# Design review: a minibinder against a bacterial TIR domain-containing protein

Target sequence: MNNTHRTKKICISFDFHNDSRYRYLLTALKENESSLIDFEDLTPGEINSSDVGRVKASLSQKIGDSTHLLVIVGEHANELHSDYLLIGDRNWQWWEINKAKSLGKKLIAVKINSTNLSPDPLLNSGTSWAMSFTVDKILKGINE

Starting binder sequence: DDERRERFEREQKEMPKLFGKFKEKLIAKHGPETFRSFDFSQNPEFRAMLDKTIDQLEEYLAQ

Folding the sequences together gives this model.
């Protein structure tokens, strides 16, 4: 069997409060489809710190250790975060996308609804688009 | 931040079991080929099945 083992470590960027159901569904996809895909959550609200610098350091390490950033584009992907000035971006998803771009990571965007407005940093950035949350489209995006 | 770490570890152990069962139920009801092509966000029945599974996980983690 010709098996080129290249593990894709995919960080998942999502709105924790509104879109975490789709993060859980990705677990079911992993269990079924490939041992070569390893998902890692980006959950800035899970870091017990009001220190934005510590949150950024943790996220930077996770993204830096990854090969891909998969961005779940829900209805709240462009919502202005109350700490946007400290973050230095519109919200954490925007920050995570820009960090992944600066580190040369492959972008995958999964639109929960095809009409959802995409974060601007995903545009013209070599992003692979899944225009719906389906197994086939997500896997195609991961493998592009 | 031991409480948060313990919750995360419990989640990592239980989540694959519950969502594996969710996947099995979906496949049993609709067949394996439909699992790969379904848009989970646009089908209310699947959304309800998914939300129920999430509720079970959250109930487990709240213990």
């Amino acid at each position: 069997m010709n098996n080129t083992h290249r593990t894709k470590k995919i960080c998942i960027s999502f709105d924790f409060h509104n879109d975490s159901r789709y993060r859980y569904l990705l677990t079911a996809l992993k269990e079924n489809e490939s041992s070569l895909i390893d998902f890692e959550d980006l959950t800035p609200g899970e870091i017990n710190s009001s220190d934005v610098g510590r949150v950024k350091a943790s996220l930077s390490q996770k993204i830096g250790d990854s090969t891909h950033l998969l961005v779940i584009v829900g209805e709240h992907a462009n919502e202005l975060h109350s700490d946007y000035l400290l973050i230095g971006d519109r919200n954490w998803q925007w920050w995570e996308i820009n960090k992944a771009k600066s580190l040369g990571k492959k972008l995958i965007a999964v639109k929960i609804n095809s009409t959802n407005l995409s974060p601007d940093p995903l545009l013209n950035s070599g992003t692979s688009w899944a225009m719906s949350f389906t197994v086939d489209k997500i896997l195609k995006g991961i493998n592009e | 931040d031991d409480e948060r770490r313990e919750r995360f570890e419990r989640e990592q152990k239980e989540m694959p079991k519950l969502f594996g069962k969710f996947k099995e139920k979906l496949i049993a009801k609709h067949g394996p080929e439909t699992f790969r092509s379904f848009d989970f966000s646009q089908n209310p029945e699947f959304r309800a099945m998914l939300d129920k599974t999430i509720d079970q996980l959250e109930e487990y983690l709240a213990q």

All structures and binding outcomes here are computational predictions, and none has been measured.

## Step 1: R4H

In the R4H variant, predicted recognition of the target is about the same as in the starting design. Binder Arg4, in helix 1, lies against target Glu46 and hydrogen bonds to its backbone, whereas histidine only grazes it. Binder Phe35 also loses contact with target Leu29. The Arg4 bond appears dispensable, and the starting design remains the current lead.

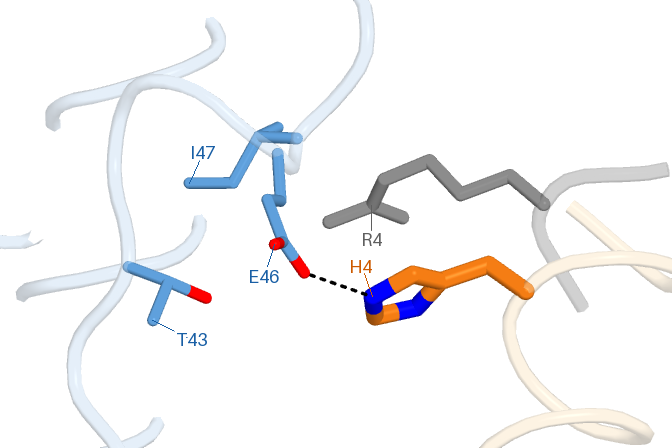
R4H near target Thr43, Glu46 and Ile47, with the old side chain gray, the new one orange and target residues blue. In every panel, a dashed line is a polar contact in that particular model; the discussion ignores those that don't recur across predictions.

## Step 2: D39W

Judged against the current lead, the D39W variant's predicted hold on the target is looser. Binder Asp39 sits in a loop against target Thr134. With tryptophan there, the binder cannot be placed reliably, so there are no new contacts to compare. The large ring may not fit this loop, and the edit is dropped.

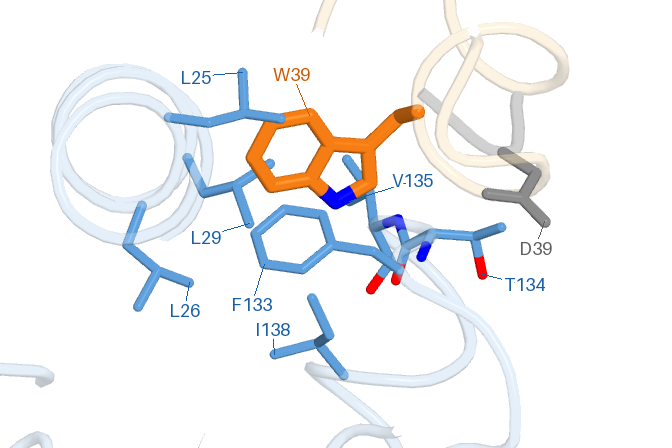
D39W overlaid on the earlier pose, with target residues including Phe133, Thr134 and Val135.

## Step 3: R47N

The R47N variant is predicted to bind about as well as the current lead. In helix 3, binder Arg47 rests against target Arg21, bringing two positive charges together. Asparagine replaces that pairing with a hydrogen bond, but binder Gln42 loses its bond to the backbone of target Ile112. The effects may cancel, and the edit is not kept.

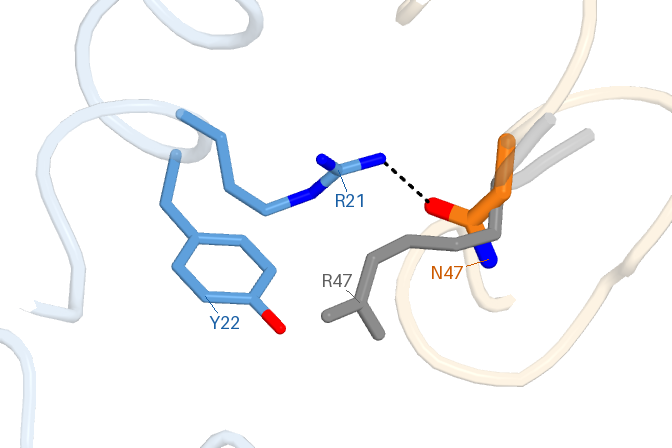
R47N beside target Arg21 and Tyr22.

## Step 4: S41D

After S41D, the binder is expected to hold the target about as tightly as the current lead does. Binder Ser41, in the loop, touches target Tyr22 and Ile112 and hydrogen bonds to the Ile112 backbone. Aspartate still touches Ile112 but bonds to Tyr22 instead, while binder Gln42 loses its own bond to Ile112. This looks like an even trade, and Ser41 stays.

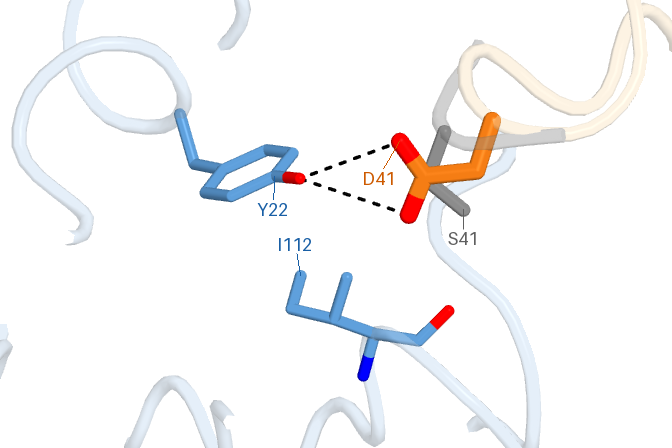
S41D with target Tyr22 and Ile112.

## Step 5: E11N

The predicted effect of E11N is to improve binding. Binder Glu11, in helix 1, leans on target Tyr24; the neutral asparagine keeps that contact and adds a hydrogen bond. The binder also shifts, bringing its Phe8 against target Phe14, Phe16 and Arg23, while its Met15, Phe19 and Phe35 give up some contact. Either the bond or the new seating could explain the gain. This variant becomes the current lead.

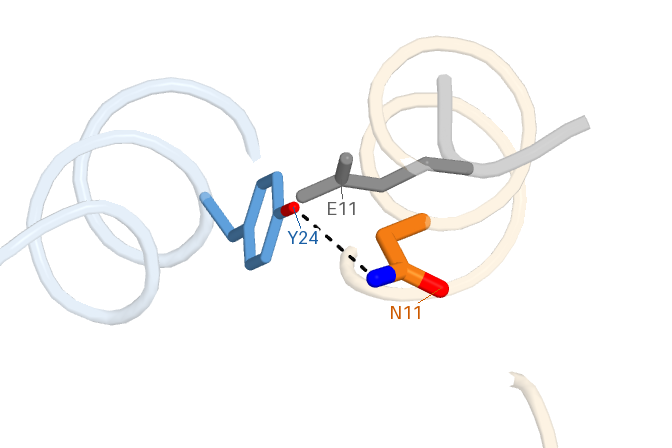
E11N at target Tyr24, with the old binder overlaid on the new pose.

## Step 6: F8E+F38M

For the F8E+F38M variant, computed binding improves. Binder Phe8 touches target Phe14, Phe16, Arg23 and Tyr24, of which glutamate keeps only Phe16. Loop position 38 merely skims target Phe133 and Thr134 with either side chain. Nearby, binder Asp39 gains a hydrogen bond to target Ser132, and binder Ser41 gains one to the target's Phe133 backbone. The loop may sit better, though neither edit can be credited alone. Both carry forward.

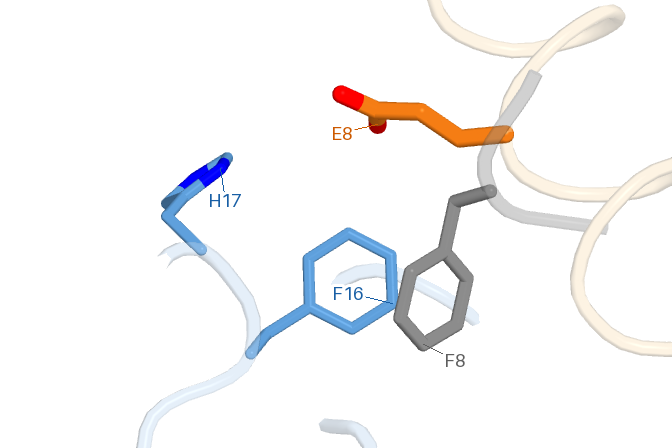
F8E near target Phe16 and His17, with the old binder overlaid on the new pose.

## Step 7: L50Q

In the L50Q variant, predicted recognition of the target is better. Binder Leu50, in helix 3, contacts target Arg21 and Tyr22. Glutamine leaves Tyr22 but stays against Arg21 and hydrogen bonds to it, plausibly because an amide oxygen suits arginine's charged tip. Binder Phe19 also reaches Arg21, and binder Phe35 regains target Leu29. The edit joins the current lead.

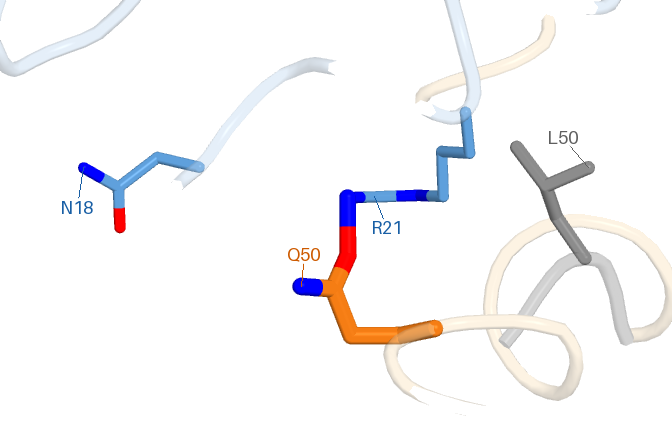
L50Q near target Asn18 and Arg21, with the old binder overlaid on the new pose.

## Step 8: M15F+D39Q+S41D+Q50V

Against the current lead, the M15F+D39Q+S41D+Q50V variant's modelled hold is far looser. On the target, the new phenylalanine adds Ala28, the glutamine reaches Ser132 and Thr134, and the aspartate bonds to Tyr22 instead of the Ile112 backbone. Valine still touches target Arg21 but lacks glutamine's hydrogen bond, and the binder shifts. The lost bonds may outweigh the added contact, though no single edit can be blamed. The set is discarded.

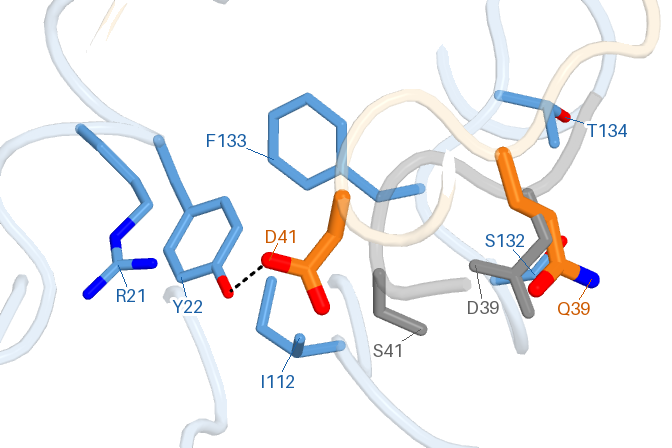
S41D and D39Q with target residues including Tyr22, Ile112, Ser132 and Thr134.

## Step 9: E8Y+M38N

The E8Y+M38N variant is predicted to bind far worse. Binder Glu8 hardly reaches the target, while tyrosine meets target Phe14, Phe16, Arg23 and Tyr24 and hydrogen bonds to Arg23. However, binder position 38 loses its backbone hydrogen bond to target Thr134, and a shift pulls binder Phe19 off target Arg21 and Tyr24. The tyrosine's contacts apparently cannot offset the losses. Neither edit is kept.

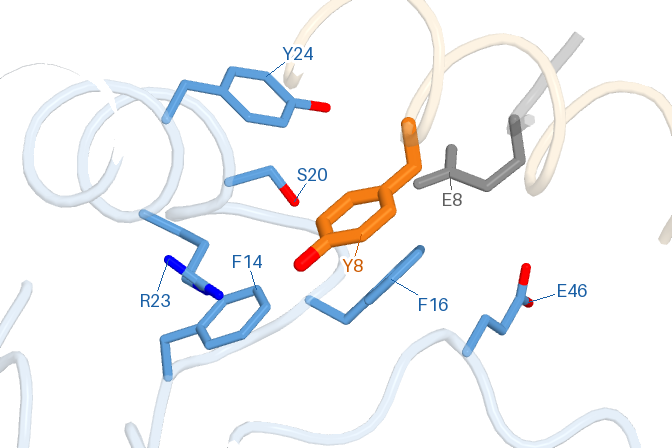
E8Y with target residues including Phe14, Phe16, Arg23 and Tyr24.

## Step 10: F40W+F46L

After F40W+F46L, the binder is expected to hold on far more loosely than the current lead does. Binder Phe40, in the loop, nestles against target Leu25 and Phe133; tryptophan retains only the backbone hydrogen bond with Phe133. In helix 3, binder Leu46 contacts target Arg21, Tyr22 and Leu25, just as Phe46 does. An oversized ring at position 40 is the likelier cause, but it is not tested alone. Both edits are dropped.

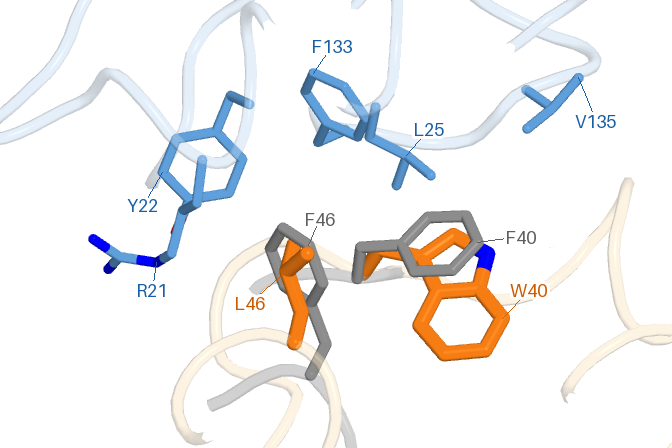
F40W and F46L with target Arg21, Tyr22, Leu25, Phe133 and Val135.

## Step 11: M15F+K23L+F46Y+R47Q

The computed effect of M15F+K23L+F46Y+R47Q is to improve binding. In helix 1, binder Phe15 spans target Arg21 and Tyr24, where methionine reaches only Tyr24. Binder Leu23 trades lysine's hydrogen bonds to target Asn32 and the Ala28 backbone for nonpolar contact with Ala28 and Leu29.

In helix 3, binder Tyr46 stays against target Tyr22 and Leu25 and gains a hydrogen bond to the Arg21 backbone. Binder Gln47 bonds to target Tyr22, where arginine has no stable partner. Together they seem to match this target helix better, although binder Arg36 loses its salt bridge to target Glu33. All four enter the current lead, with their separate contributions unknown.

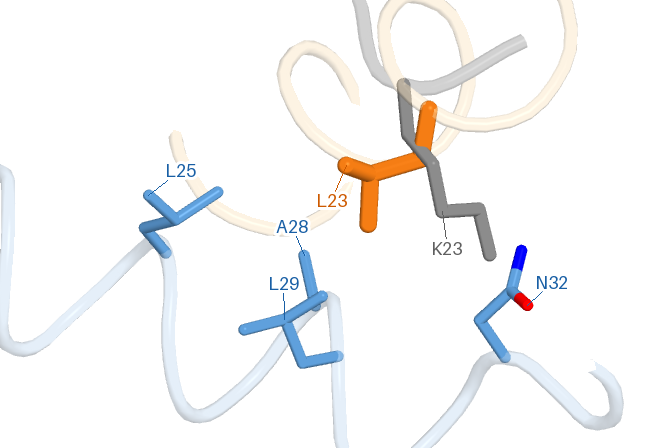
K23L with target Leu25, Ala28, Leu29 and Asn32.

## Step 12: E8R+R36V+D39T+D51M

For the E8R+R36V+D39T+D51M variant, predicted binding deteriorates sharply, and no dependable bound structure emerges. In the current lead, helix 2 residue Arg36 forms a salt bridge with target Asp136 and bonds to the target's Ser34 backbone, neither of which a valine side chain can do. Binder Glu8 lies by target Phe16 and Glu46, while binder Asp39 and Asp51 make little contact. R36V is therefore a suspect, though unproven, and the set is rejected.

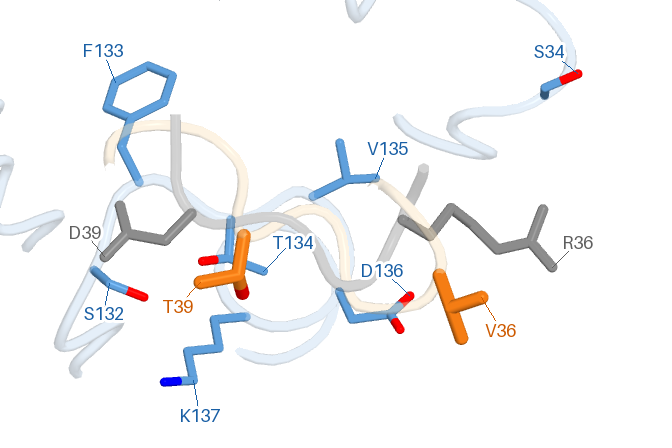
R36V and D39T overlaid on the earlier pose, with target residues including Ser34, Thr134 and Asp136.

## Step 13: Q12E

In the Q12E variant, predicted recognition of the target is intact. Binder position 12, in helix 1, rests on target Tyr24 as either glutamine or glutamate. Their similar shapes suggest that this contact is indifferent to the added charge. The current lead keeps Gln12.

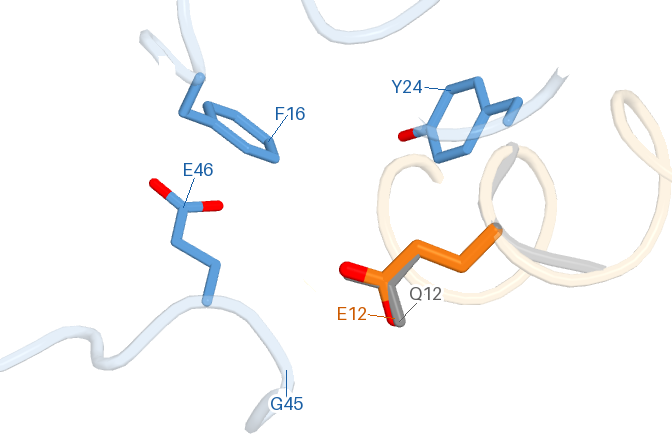
Q12E with target Phe16, Tyr24, Gly45 and Glu46.

## Step 14: M38N

Judged against the current lead, the M38N variant's predicted hold is far looser. Binder Met38 only brushes target Phe133, Thr134 and Val135, yet asparagine leaves the binder's placement uncertain. Direct contacts do not explain this; a hydrophobic side chain may help shape the loop. The edit is dropped, and it could also account for the loss in step 9.

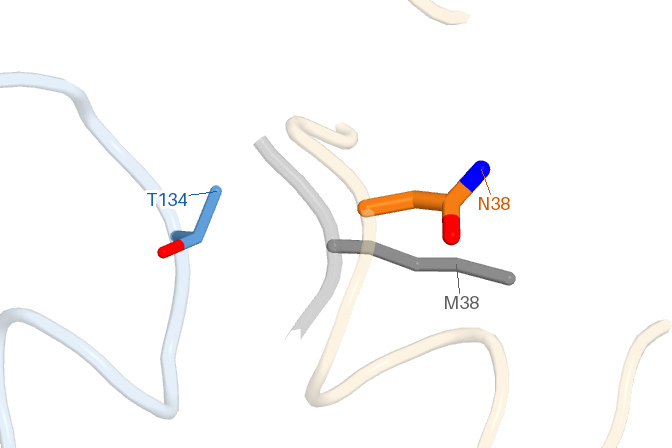
M38N beside target Thr134.

## Step 15: D2E+F15M+L23R+R36L

The D2E+F15M+L23R+R36L variant is predicted to bind far worse. Binder position 2 has no lasting target contact either way. Binder Met15 keeps target Tyr24 but loses Arg21, and binder Arg23 gives up leucine's close fit against target Ala28 and Leu29. Binder Leu36 preserves the backbone bond with target Asp136 but loses the salt bridge and the bond to Ser34. These losses probably add up, and the current lead stands.

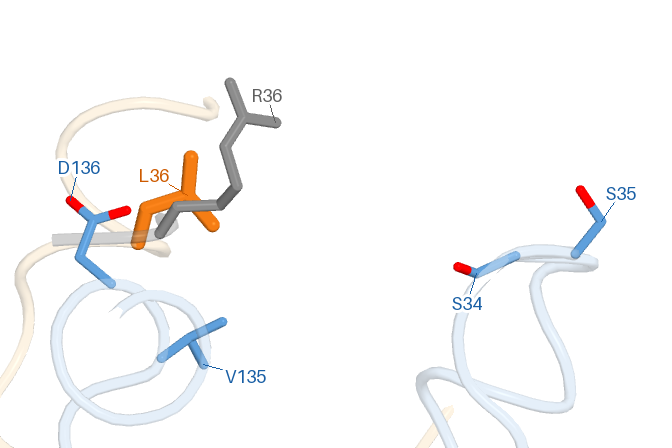
R36L with target Ser34, Ser35, Val135 and Asp136.

## Step 16: E8Y+N11L+F19R+M49H

After E8Y+N11L+F19R+M49H, the modelled binder holds on far more loosely than the current lead does. Binder positions 8, 11 and 49 all disengage, the last losing a backbone hydrogen bond to target Arg21. Binder Phe19 covers target Arg21, Tyr24 and Leu25, whereas arginine touches Tyr24 and Ala28. A positive charge likely suits the patch between Arg21 and Leu25 poorly, but its effect is not isolated. None of the edits is kept.

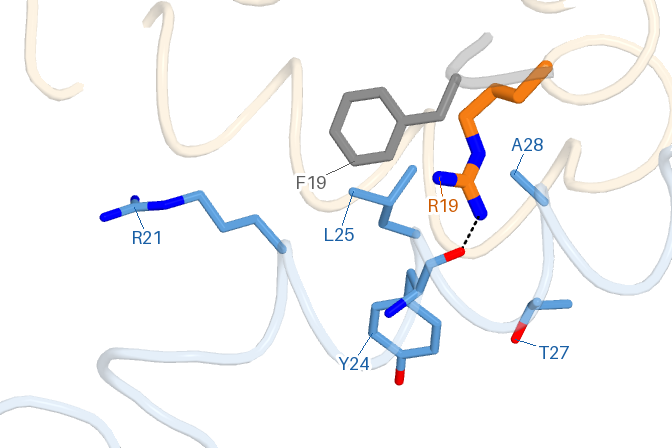
F19R with target Arg21, Tyr24, Leu25, Thr27 and Ala28.

## Step 17: F35N+M38N

The predicted effect of F35N+M38N is to reduce binding greatly, leaving no trustworthy model of the complex. Binder Phe35, in helix 2, sits against target Leu29, Ser34, Ser35 and Val135, a partly nonpolar site that asparagine would probably fill poorly. Since M38N alone causes a large predicted loss, the cost of F35N remains unknown. Both edits are dropped.

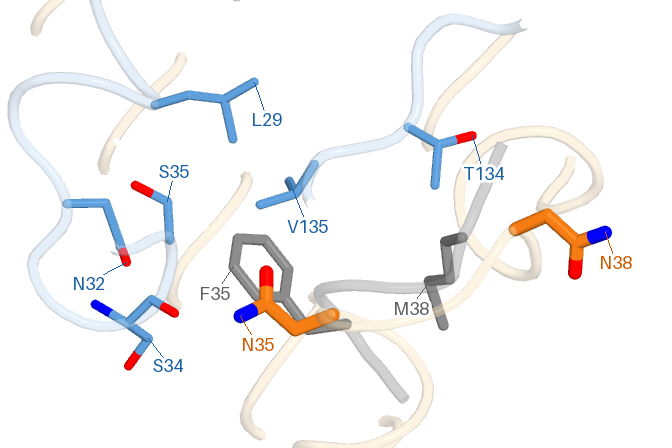
F35N and M38N overlaid on the earlier pose, with target residues including Leu29, Ser34, Thr134 and Val135.

## The final design

The best design is the lead from step 11, carrying F8E+E11N+M15F+K23L+F38M+F46Y+R47Q+L50Q. It is predicted to bind far better than the starting design, and its interface is modelled with confidence.

Final binder sequence: DDERREREERNQKEFPKLFGKFLEKLIAKHGPETFRSMDFSQNPEYQAMQDKTIDQLEEYLAQ

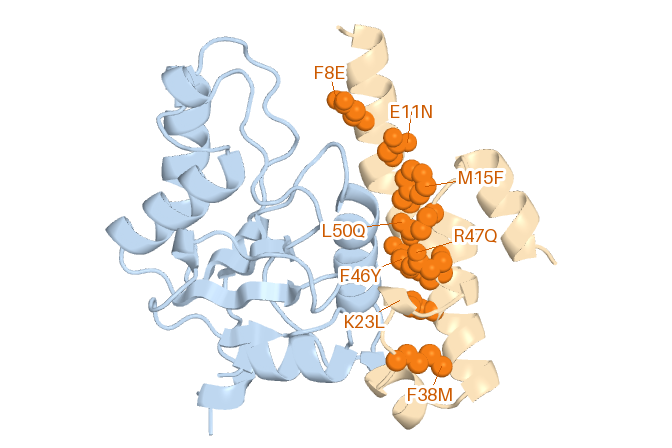
The final complex, with the target pale blue, the binder pale orange and side chains that differ from the start as orange spheres.

## What this target wants from a binder

The predictions favor nonpolar cover along the target helix from Arg21 to Leu29, supplied by binder Phe15, Pro16, Phe19, Leu23 and the ring of Tyr46. Around it they favor neutral polar side chains: binder Asn11 by target Tyr24, binder Gln47 by target Tyr22, and binder Gln50 by target Arg21. Of these, only Asn11 and Gln50 improve predicted binding as single edits.

Along target Phe133 to Asp136, the favored designs keep phenylalanine at binder positions 35 and 40, backbone hydrogen bonds from positions 36 and 40, and Arg36 for its salt bridge. The evidence for these side chains comes from contacts and combined edits. Binder position 38 appears to need a hydrophobic residue such as methionine despite its slight contact, while positions 4, 12 and 41 tolerate the single edits tried.

The predictions argue directly against asparagine at binder position 38 and tryptophan at 39. Less directly, they disfavor tryptophan at 40, arginine at 19 or 23, and removing Arg36. They favor preserving contact with both target patches over adding aromatic contact at binder position 8.